Side-chain swaps in a nanobody against Recombination activating protein 1

The target is Recombination activating protein 1 from Bdelloidea, possibly a single domain of it.

Target sequence: MSEQQKLSDTKIAEFDAIYKNRKQPMCKNCNTSEHVIPCIRGKPSRELSIYATMNKDHVALCGCTQPYIAWCKKCENYIEDPED

Starting nanobody, numbered sequentially along the chain: EVQLLESGGGEVQPGGSLRLSCAASGFAFANPLSSWYRQAPGKQREWVSTIDVDGDTNYAESVKGRFTISRDNAKNTLYLQMSSLRAEDTAVYYCAKAWGPNAAIPGDLIIVDYWGQGTLVTVKP

Co-folded model of the target and the binder:
Amino acid sequence: MSEQQKLSDTKIAEFDAIYKNRKQPMCKNCNTSEHVIPCIRGKPSRELSIYATMNKDHVALCGCTQPYIAWCKKCENYIEDPED
Amino acid sequence: EVQLLESGGGEVQPGGSLRLSCAASGFAFANPLSSWYRQAPGKQREWVSTIDVDGDTNYAESVKGRFTISRDNAKNTLYLQMSSLRAEDTAVYYCAKAWGPNAAIPGDLIIVDYWGQGTLVTVKP
């Protein structure tokens, strides 16, 4: 099942640069950003989906219909645009 | 604590229909990604269907057009409507909660955090 495609080192580095170098908002439930990871928004490509699976502790797939910008791993809650 | 309780399994004639339910508790409405898997005797557990956070549905090719996944978020309940059942659909069916939000993720990439105990579906020869 997991043998159909693996990511190249170049592609991993590309996604890391996009998703792993961002400061995260505070989770209002636990009052810290310690457990917060960024959202990948939209309908990801298979390559980006493989990346997200490999990096499940660091990025989350958050869809496109809601204003989610991050995910708190501890509270298992989405974090919305900080306007609120 | 996450709990997943499947129901609705049973014996059915070929071509028949069954509706499976999975009542979930212990995870927030904000993480509604839920999936069905199945395991036939002597085989590995295989992905069947997923409904994602956006409400988009995806199916394994072997069940596409015959099975319909749905979710009632107010009741935190996942359903699988199975029709045109075949002998090959005989299996223990499991509902599953994936780790974190997994919008639009292909079924073969899903990492399951919690499994239900399963409900047996037997399609008579």

All structures and binding effects described here come from computation, and none has been measured.

For the binder carrying D54S, association with the target is predicted to be disfavored relative to the starting parent sequence. Asp54, in the binder's CDR2, rests against target Gly63 and Thr65 and hydrogen-bonds to Thr65 and to the backbone of Cys64 and Thr65. The variant has no reliable pose, but serine may be too short to maintain this network. Asp54 stays.

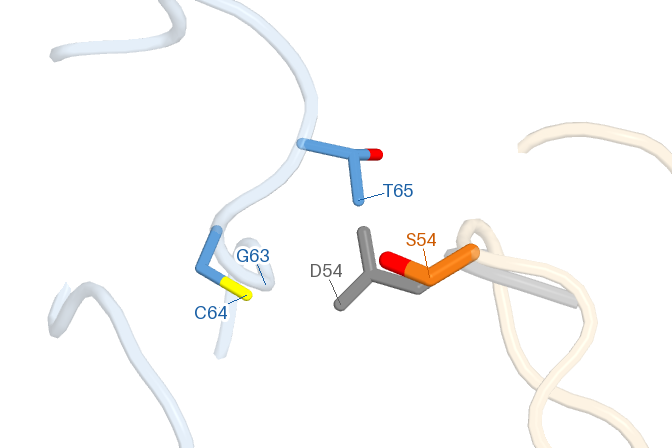
D54S is overlaid on the parent pose, with the old side chain gray, the new one orange, and target Gly63, Cys64 and Thr65 blue. Here and below, any dashes link polar atoms that lie close in one sampled model; only those that persist from model to model count as bonds in the text.

Put simply, L109Y is expected to make this binder stick far less tightly than the parent sequence. Leu109 in CDR3 lies against Ser49 and Ile50 on a target helix. The variant cannot be placed with confidence, so it is only an inference that the bulky ring fits this surface poorly.

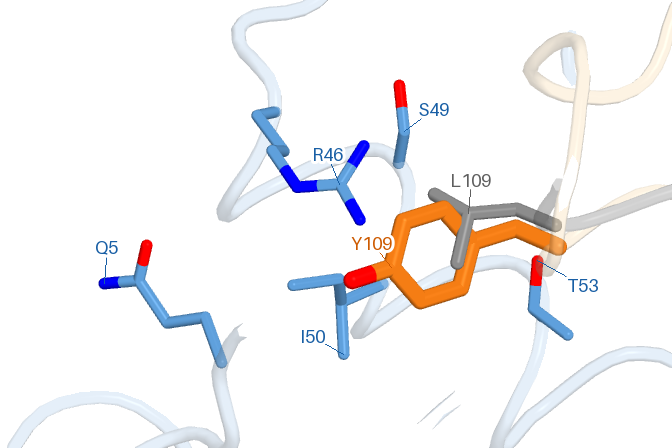
L109Y is overlaid on the parent pose near target Ser49 and Ile50.

Were the binder to take on L109Q, the predicted result would be a large loss of binding. Glutamine puts a polar amide where leucine offers branched hydrocarbon to target Ser49 and Ile50. No dependable pose emerges, but together with tyrosine this suggests that both shape and nonpolar character matter here. Leu109 is kept.

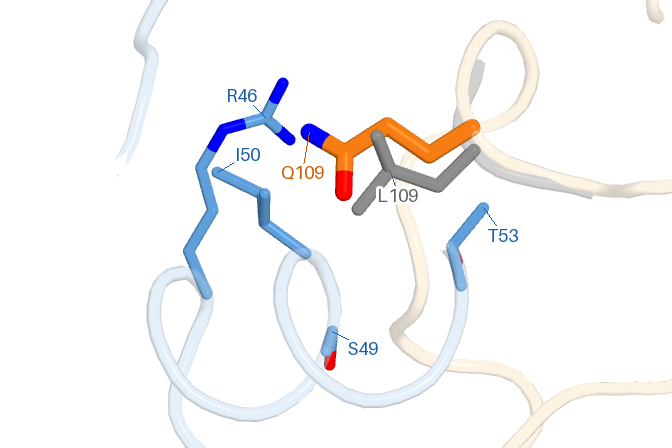
L109Q is overlaid on the parent pose beside target Arg46, Ser49 and Ile50.

Carrying D108I, the binder is predicted to bind worse than the parent sequence. Asp108 in CDR3 forms a salt bridge with target Arg46, which uncharged isoleucine cannot do. That is a plausible cause, although the variant's placement is uncertain. The aspartate remains.

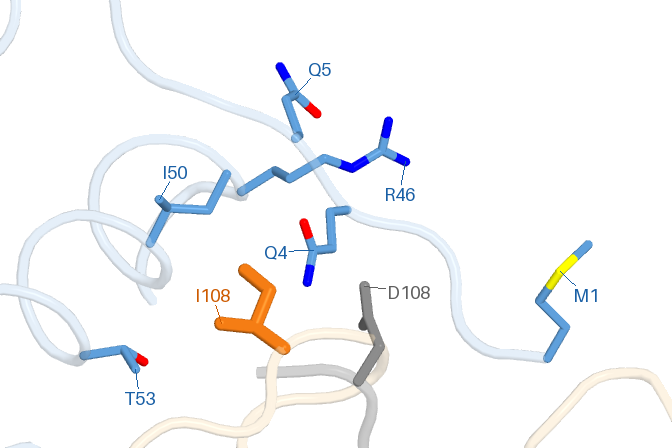
D108I is shown with target Gln5, Arg46 and Ile50.

What is modeled in this case is A104G, and it appears to greatly enhance binding. Ala104 in CDR3 sits against target Pro44, whereas glycine only grazes Pro44 and Ser49. Nearby, binder Asn102 gains a backbone-to-backbone hydrogen bond with target Leu61, while binder Trp99 and Ala103 give up their packing against target Lys73 and Leu61, respectively. Glycine allows backbone angles that alanine disfavors, so it may let the loop settle into a better pairing with the target's main chain. This variant becomes the parent sequence.

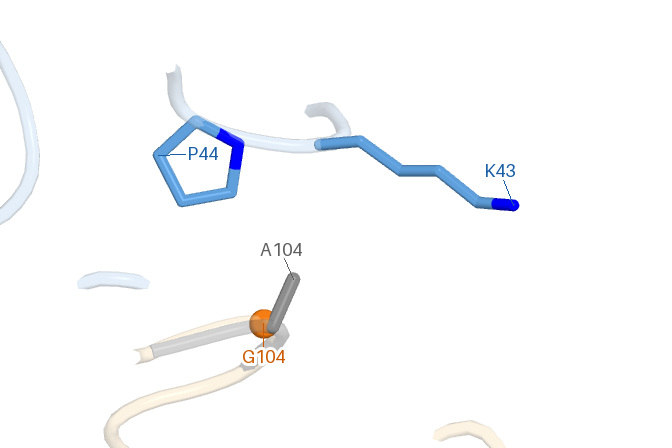
A104G is shown with target Lys43 and Pro44.

For the binder carrying I105E, the computed association is strongly disfavored relative to the new parent sequence. Ile105 in CDR3 makes a hydrophobic contact with target Leu61. The variant yields no trustworthy pose, but a charge against this nonpolar side chain would probably be costly. The swap is dropped.

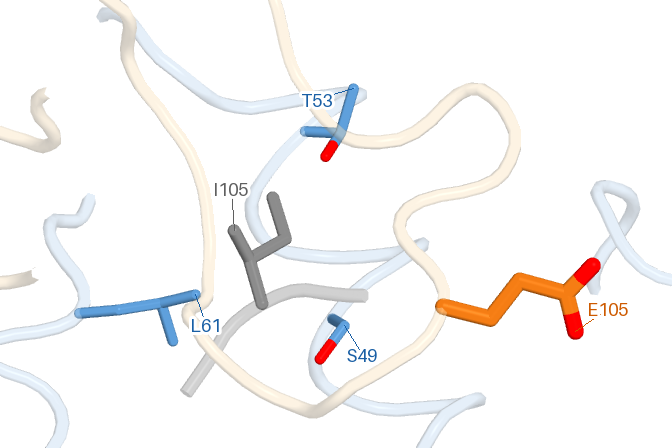
I105E is overlaid on the parent pose near target Ser49, Thr53 and Leu61.

Put simply, I111Y is predicted to make the binder hold the target much less tightly. Ile111 in CDR3 leans on target Thr53 and Lys56, where a helix gives way to a loop. Tyrosine may be too long for that space, though there is no reliable structure to confirm it. Ile111 stays.

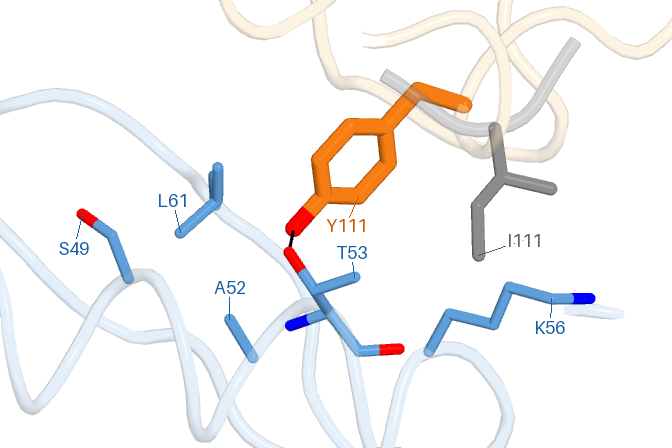
I111Y is shown with target Ala52, Thr53 and Lys56.

Were the binder to take on L109I, the expected result would be a loss of binding. In the current parent sequence, Leu109 touches target Gln5, Ser49 and Ile50, and isoleucine keeps the same partners. Elsewhere, binder Pro101 gains a backbone hydrogen bond with target Leu61, and binder Ala103 loses contact with target Cys62. These contacts do not clearly explain the loss, though branching closer to the backbone may alter the fit. Leucine is retained.

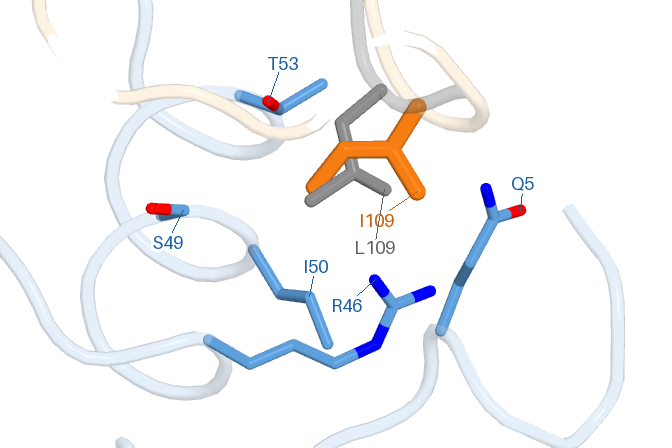
L109I is shown with target Gln5, Ser49 and Ile50.

Carrying A103N, the binder is modeled as binding worse than the parent sequence. Ala103 in CDR3 pairs its backbone with that of target Leu61 and nestles against Cys62. Asparagine makes no lasting target contact, and the neighboring bond from binder Asn102 to Leu61 also disappears. The larger, polar side chain seems to unseat this stretch of loop, and alanine stays.

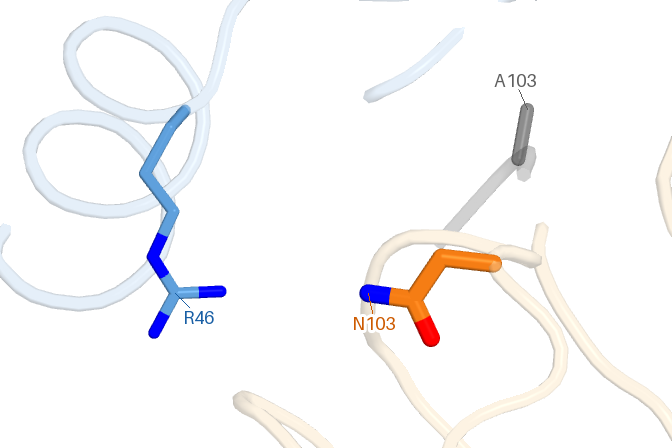
A103N is shown near target Arg46, with the parent binder overlaid on the variant's pose.

What is modeled here is P101V, and it appears to severely impair binding. Pro101 in CDR3 fits against target Ala60, Trp71 and Tyr78. Valine is also nonpolar, but it lacks the ring that constrains the backbone and sits well against aromatic faces. Either property could matter, since the variant's pose is unresolved. Pro101 is kept.

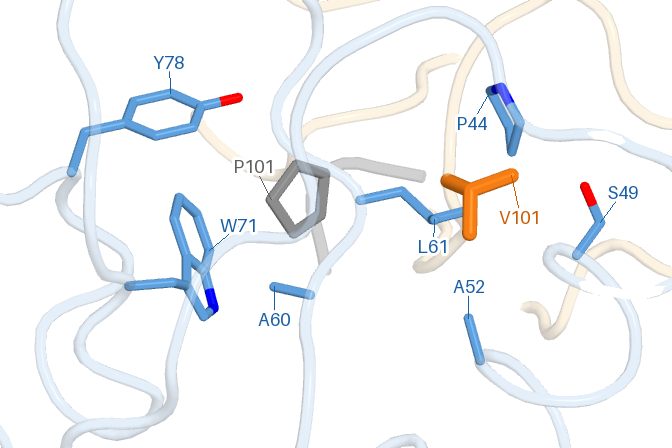
P101V is overlaid on the parent pose among target Ala60, Trp71 and Tyr78.

For the binder carrying F27L, association is predicted to be heavily disfavored relative to the parent sequence. Phe27 in CDR1 only brushes target Glu76, and the variant cannot be positioned reliably, so the contacts do not explain so large an effect. The ring may support the shape of CDR1 itself. It remains in place.

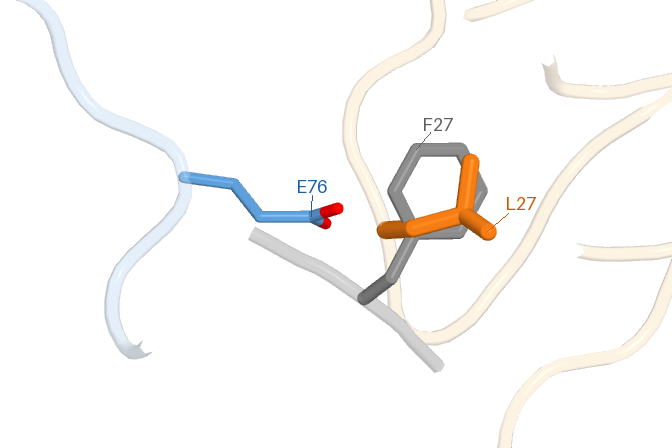
F27L is overlaid on the parent pose near target Glu76.

Put simply, G100W is expected to make the binder stick far less tightly. Gly100 in CDR3 lies just within reach of target Trp71. No convincing pose is found with tryptophan, which may need more room than this part of the loop has. The parent sequence is unchanged.

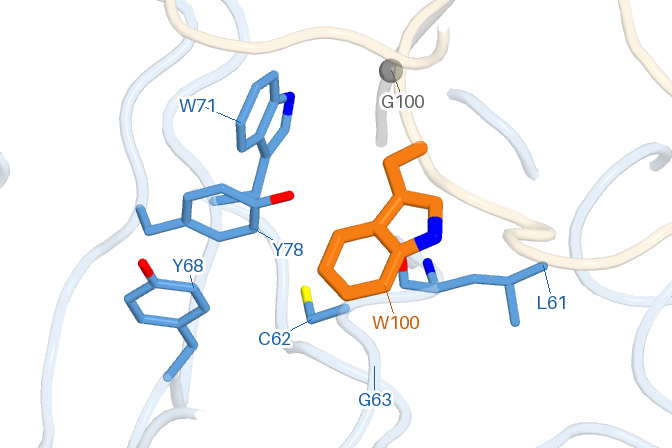
G100W is overlaid on the parent pose near target Leu61, Tyr68, Trp71 and Tyr78.

Were the binder to take on G100L, the computed result would again be a large loss of binding. Glycine's light touch on target Trp71 gives way to an uncertain placement. Since both an aromatic and an aliphatic side chain fare badly, the position probably depends on glycine's small size or backbone freedom. Gly100 stays.

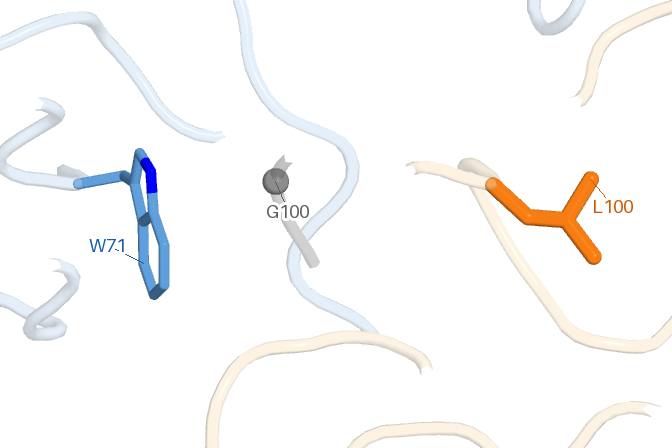
G100L is overlaid on the parent pose beside target Trp71.

Carrying L109T, the binder is predicted to bind far worse than the parent sequence. Threonine is shorter and more polar than the leucine that meets target Gln5, Ser49 and Ile50, and the variant has no well-defined pose. Among the replacements here, isoleucine costs least, which suggests a preference for a medium-sized aliphatic side chain. Leu109 is kept.

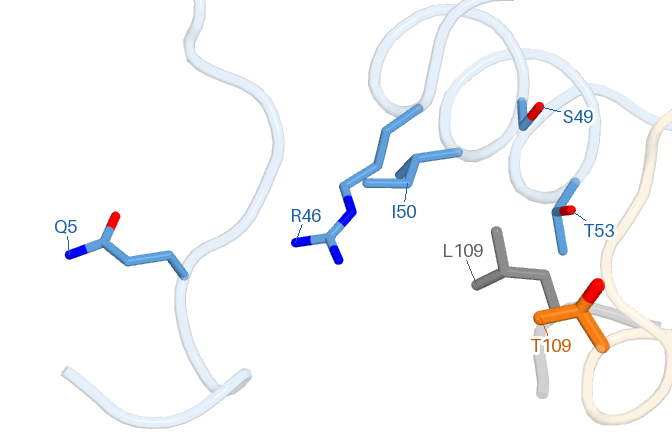
L109T is shown with target Gln5, Ser49 and Ile50.

What is modeled in this variant is W99R, and it appears to impair binding. Trp99 in CDR3 lies along target Lys56, and so does arginine. Binder Pro101 gains a backbone hydrogen bond with target Leu61, while binder Ile111 loses contact with Lys56. An aromatic face likely suits that lysine better than another positive charge does. Tryptophan remains.

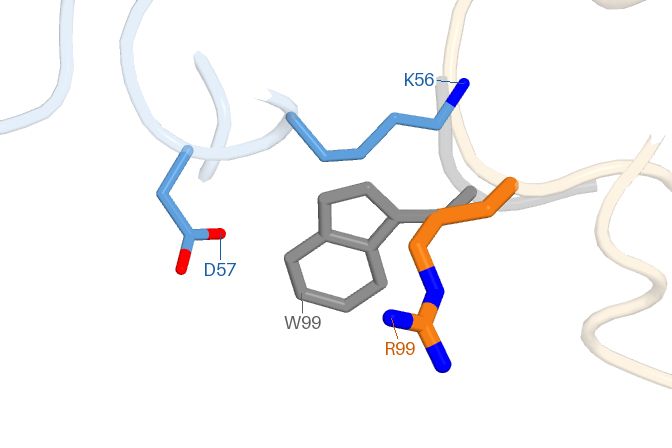
W99R is shown with target Lys56 and Asp57.

For the binder carrying K97R, the predicted association is strongly disfavored relative to the parent sequence. At this CDR3 position, lysine and arginine both form a salt bridge with target Glu76, so the differences lie elsewhere. Binder Ala30 gains a backbone hydrogen bond to target Tyr78 as binder Asn31 loses its own, and binder Val53 and Ala103 stop packing against target Tyr78 and Cys62, respectively. The bulkier arginine may shift the surrounding loops even though the charge is conserved. Lys97 stays.

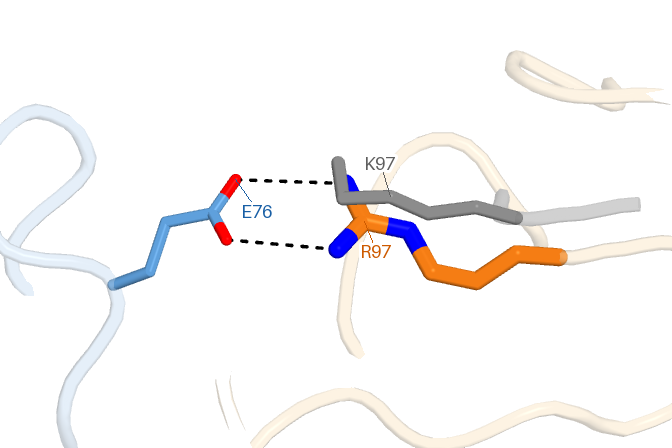
K97R is shown with target Glu76.

Put simply, P32F is predicted to make the binder stick more tightly. Pro32 in CDR1 has no consistent contact with the target, whereas phenylalanine reaches target Trp71 and Glu76, and the backbone of binder Ala28 gains a hydrogen bond to Glu76. Binder Lys97 loses its salt bridge with Glu76, but the like-charged binder Asp113 is no longer close to that glutamate either. Binder Ile111 also loses contact with target Lys56. The new aromatic packing, the hydrogen bond and the eased repulsion plausibly outweigh the losses. P32F joins A104G in the parent sequence.

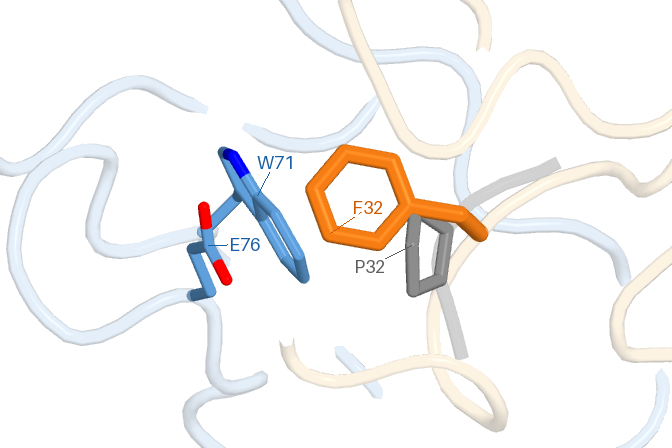
P32F is shown with target Trp71 and Glu76.

Were the binder to take on I105V, the expected result would be a loss of binding relative to this updated parent sequence. Valine still touches target Leu61, as isoleucine does, and binder Ile111 regains contact with target Lys56, so the contacts alone do not account for the drop. The smaller side chain may cover Leu61 less fully. Ile105 is retained.

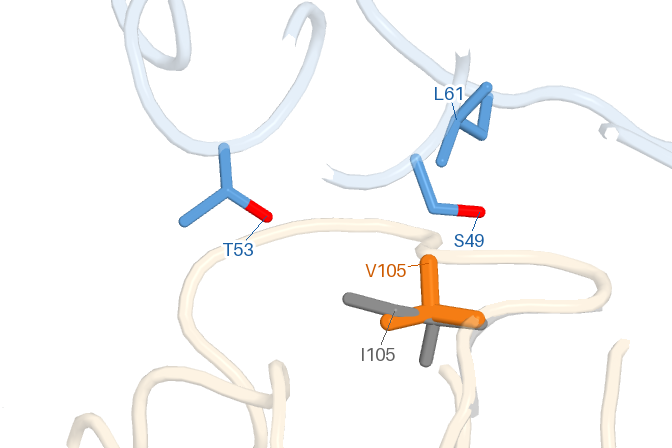
I105V is shown with target Ser49, Thr53 and Leu61.

The best design overall is P32F+A104G. It is predicted to bind far better than the starting nanobody, and its interface is modeled with moderate confidence.

Final sequence: EVQLLESGGGEVQPGGSLRLSCAASGFAFANFLSSWYRQAPGKQREWVSTIDVDGDTNYAESVKGRFTISRDNAKNTLYLQMSSLRAEDTAVYYCAKAWGPNAGIPGDLIIVDYWGQGTLVTVKP

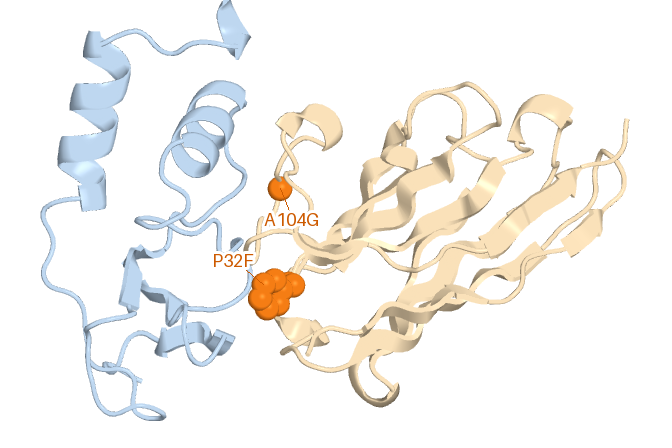
The final complex is shown with the target pale blue, the binder pale orange, and the P32F+A104G positions as orange spheres.

The predictions favor a binder whose CDR3 lies close along the target, with the backbones of binder Asn102 and Ala103 hydrogen-bonded to that of target Leu61. This stretch does best with compact residues: glycine at 100 and 104, alanine at 103, and proline at 101 against target Ala60, Trp71 and Tyr78. The same aromatic patch receives binder Asn31 and Val53, and it favors phenylalanine over proline at binder position 32.

Further along CDR3, the predictions favor closely fitted aliphatic side chains, with Ile105 on target Leu61, Leu109 on target Arg46, Ser49 and Ile50, and Ile111 on target Thr53. The binder's aromatic Trp99 covers target Ala52, Thr53 and Lys56. Binder aspartates supply the polar anchors: Asp54 at target Cys64 and Thr65, Asp108 at target Arg46, and Asp56, which no variant tests, at target Lys43.

The predictions disfavor adding bulk at binder positions 100, 103 and 104, placing polar groups or large rings at the aliphatic sites, removing the carboxylate at 54 or 108, and setting a positive charge beside target Lys56. Even conservative swaps call for care, since F27L, K97R, I105V and L109I all weaken predicted binding.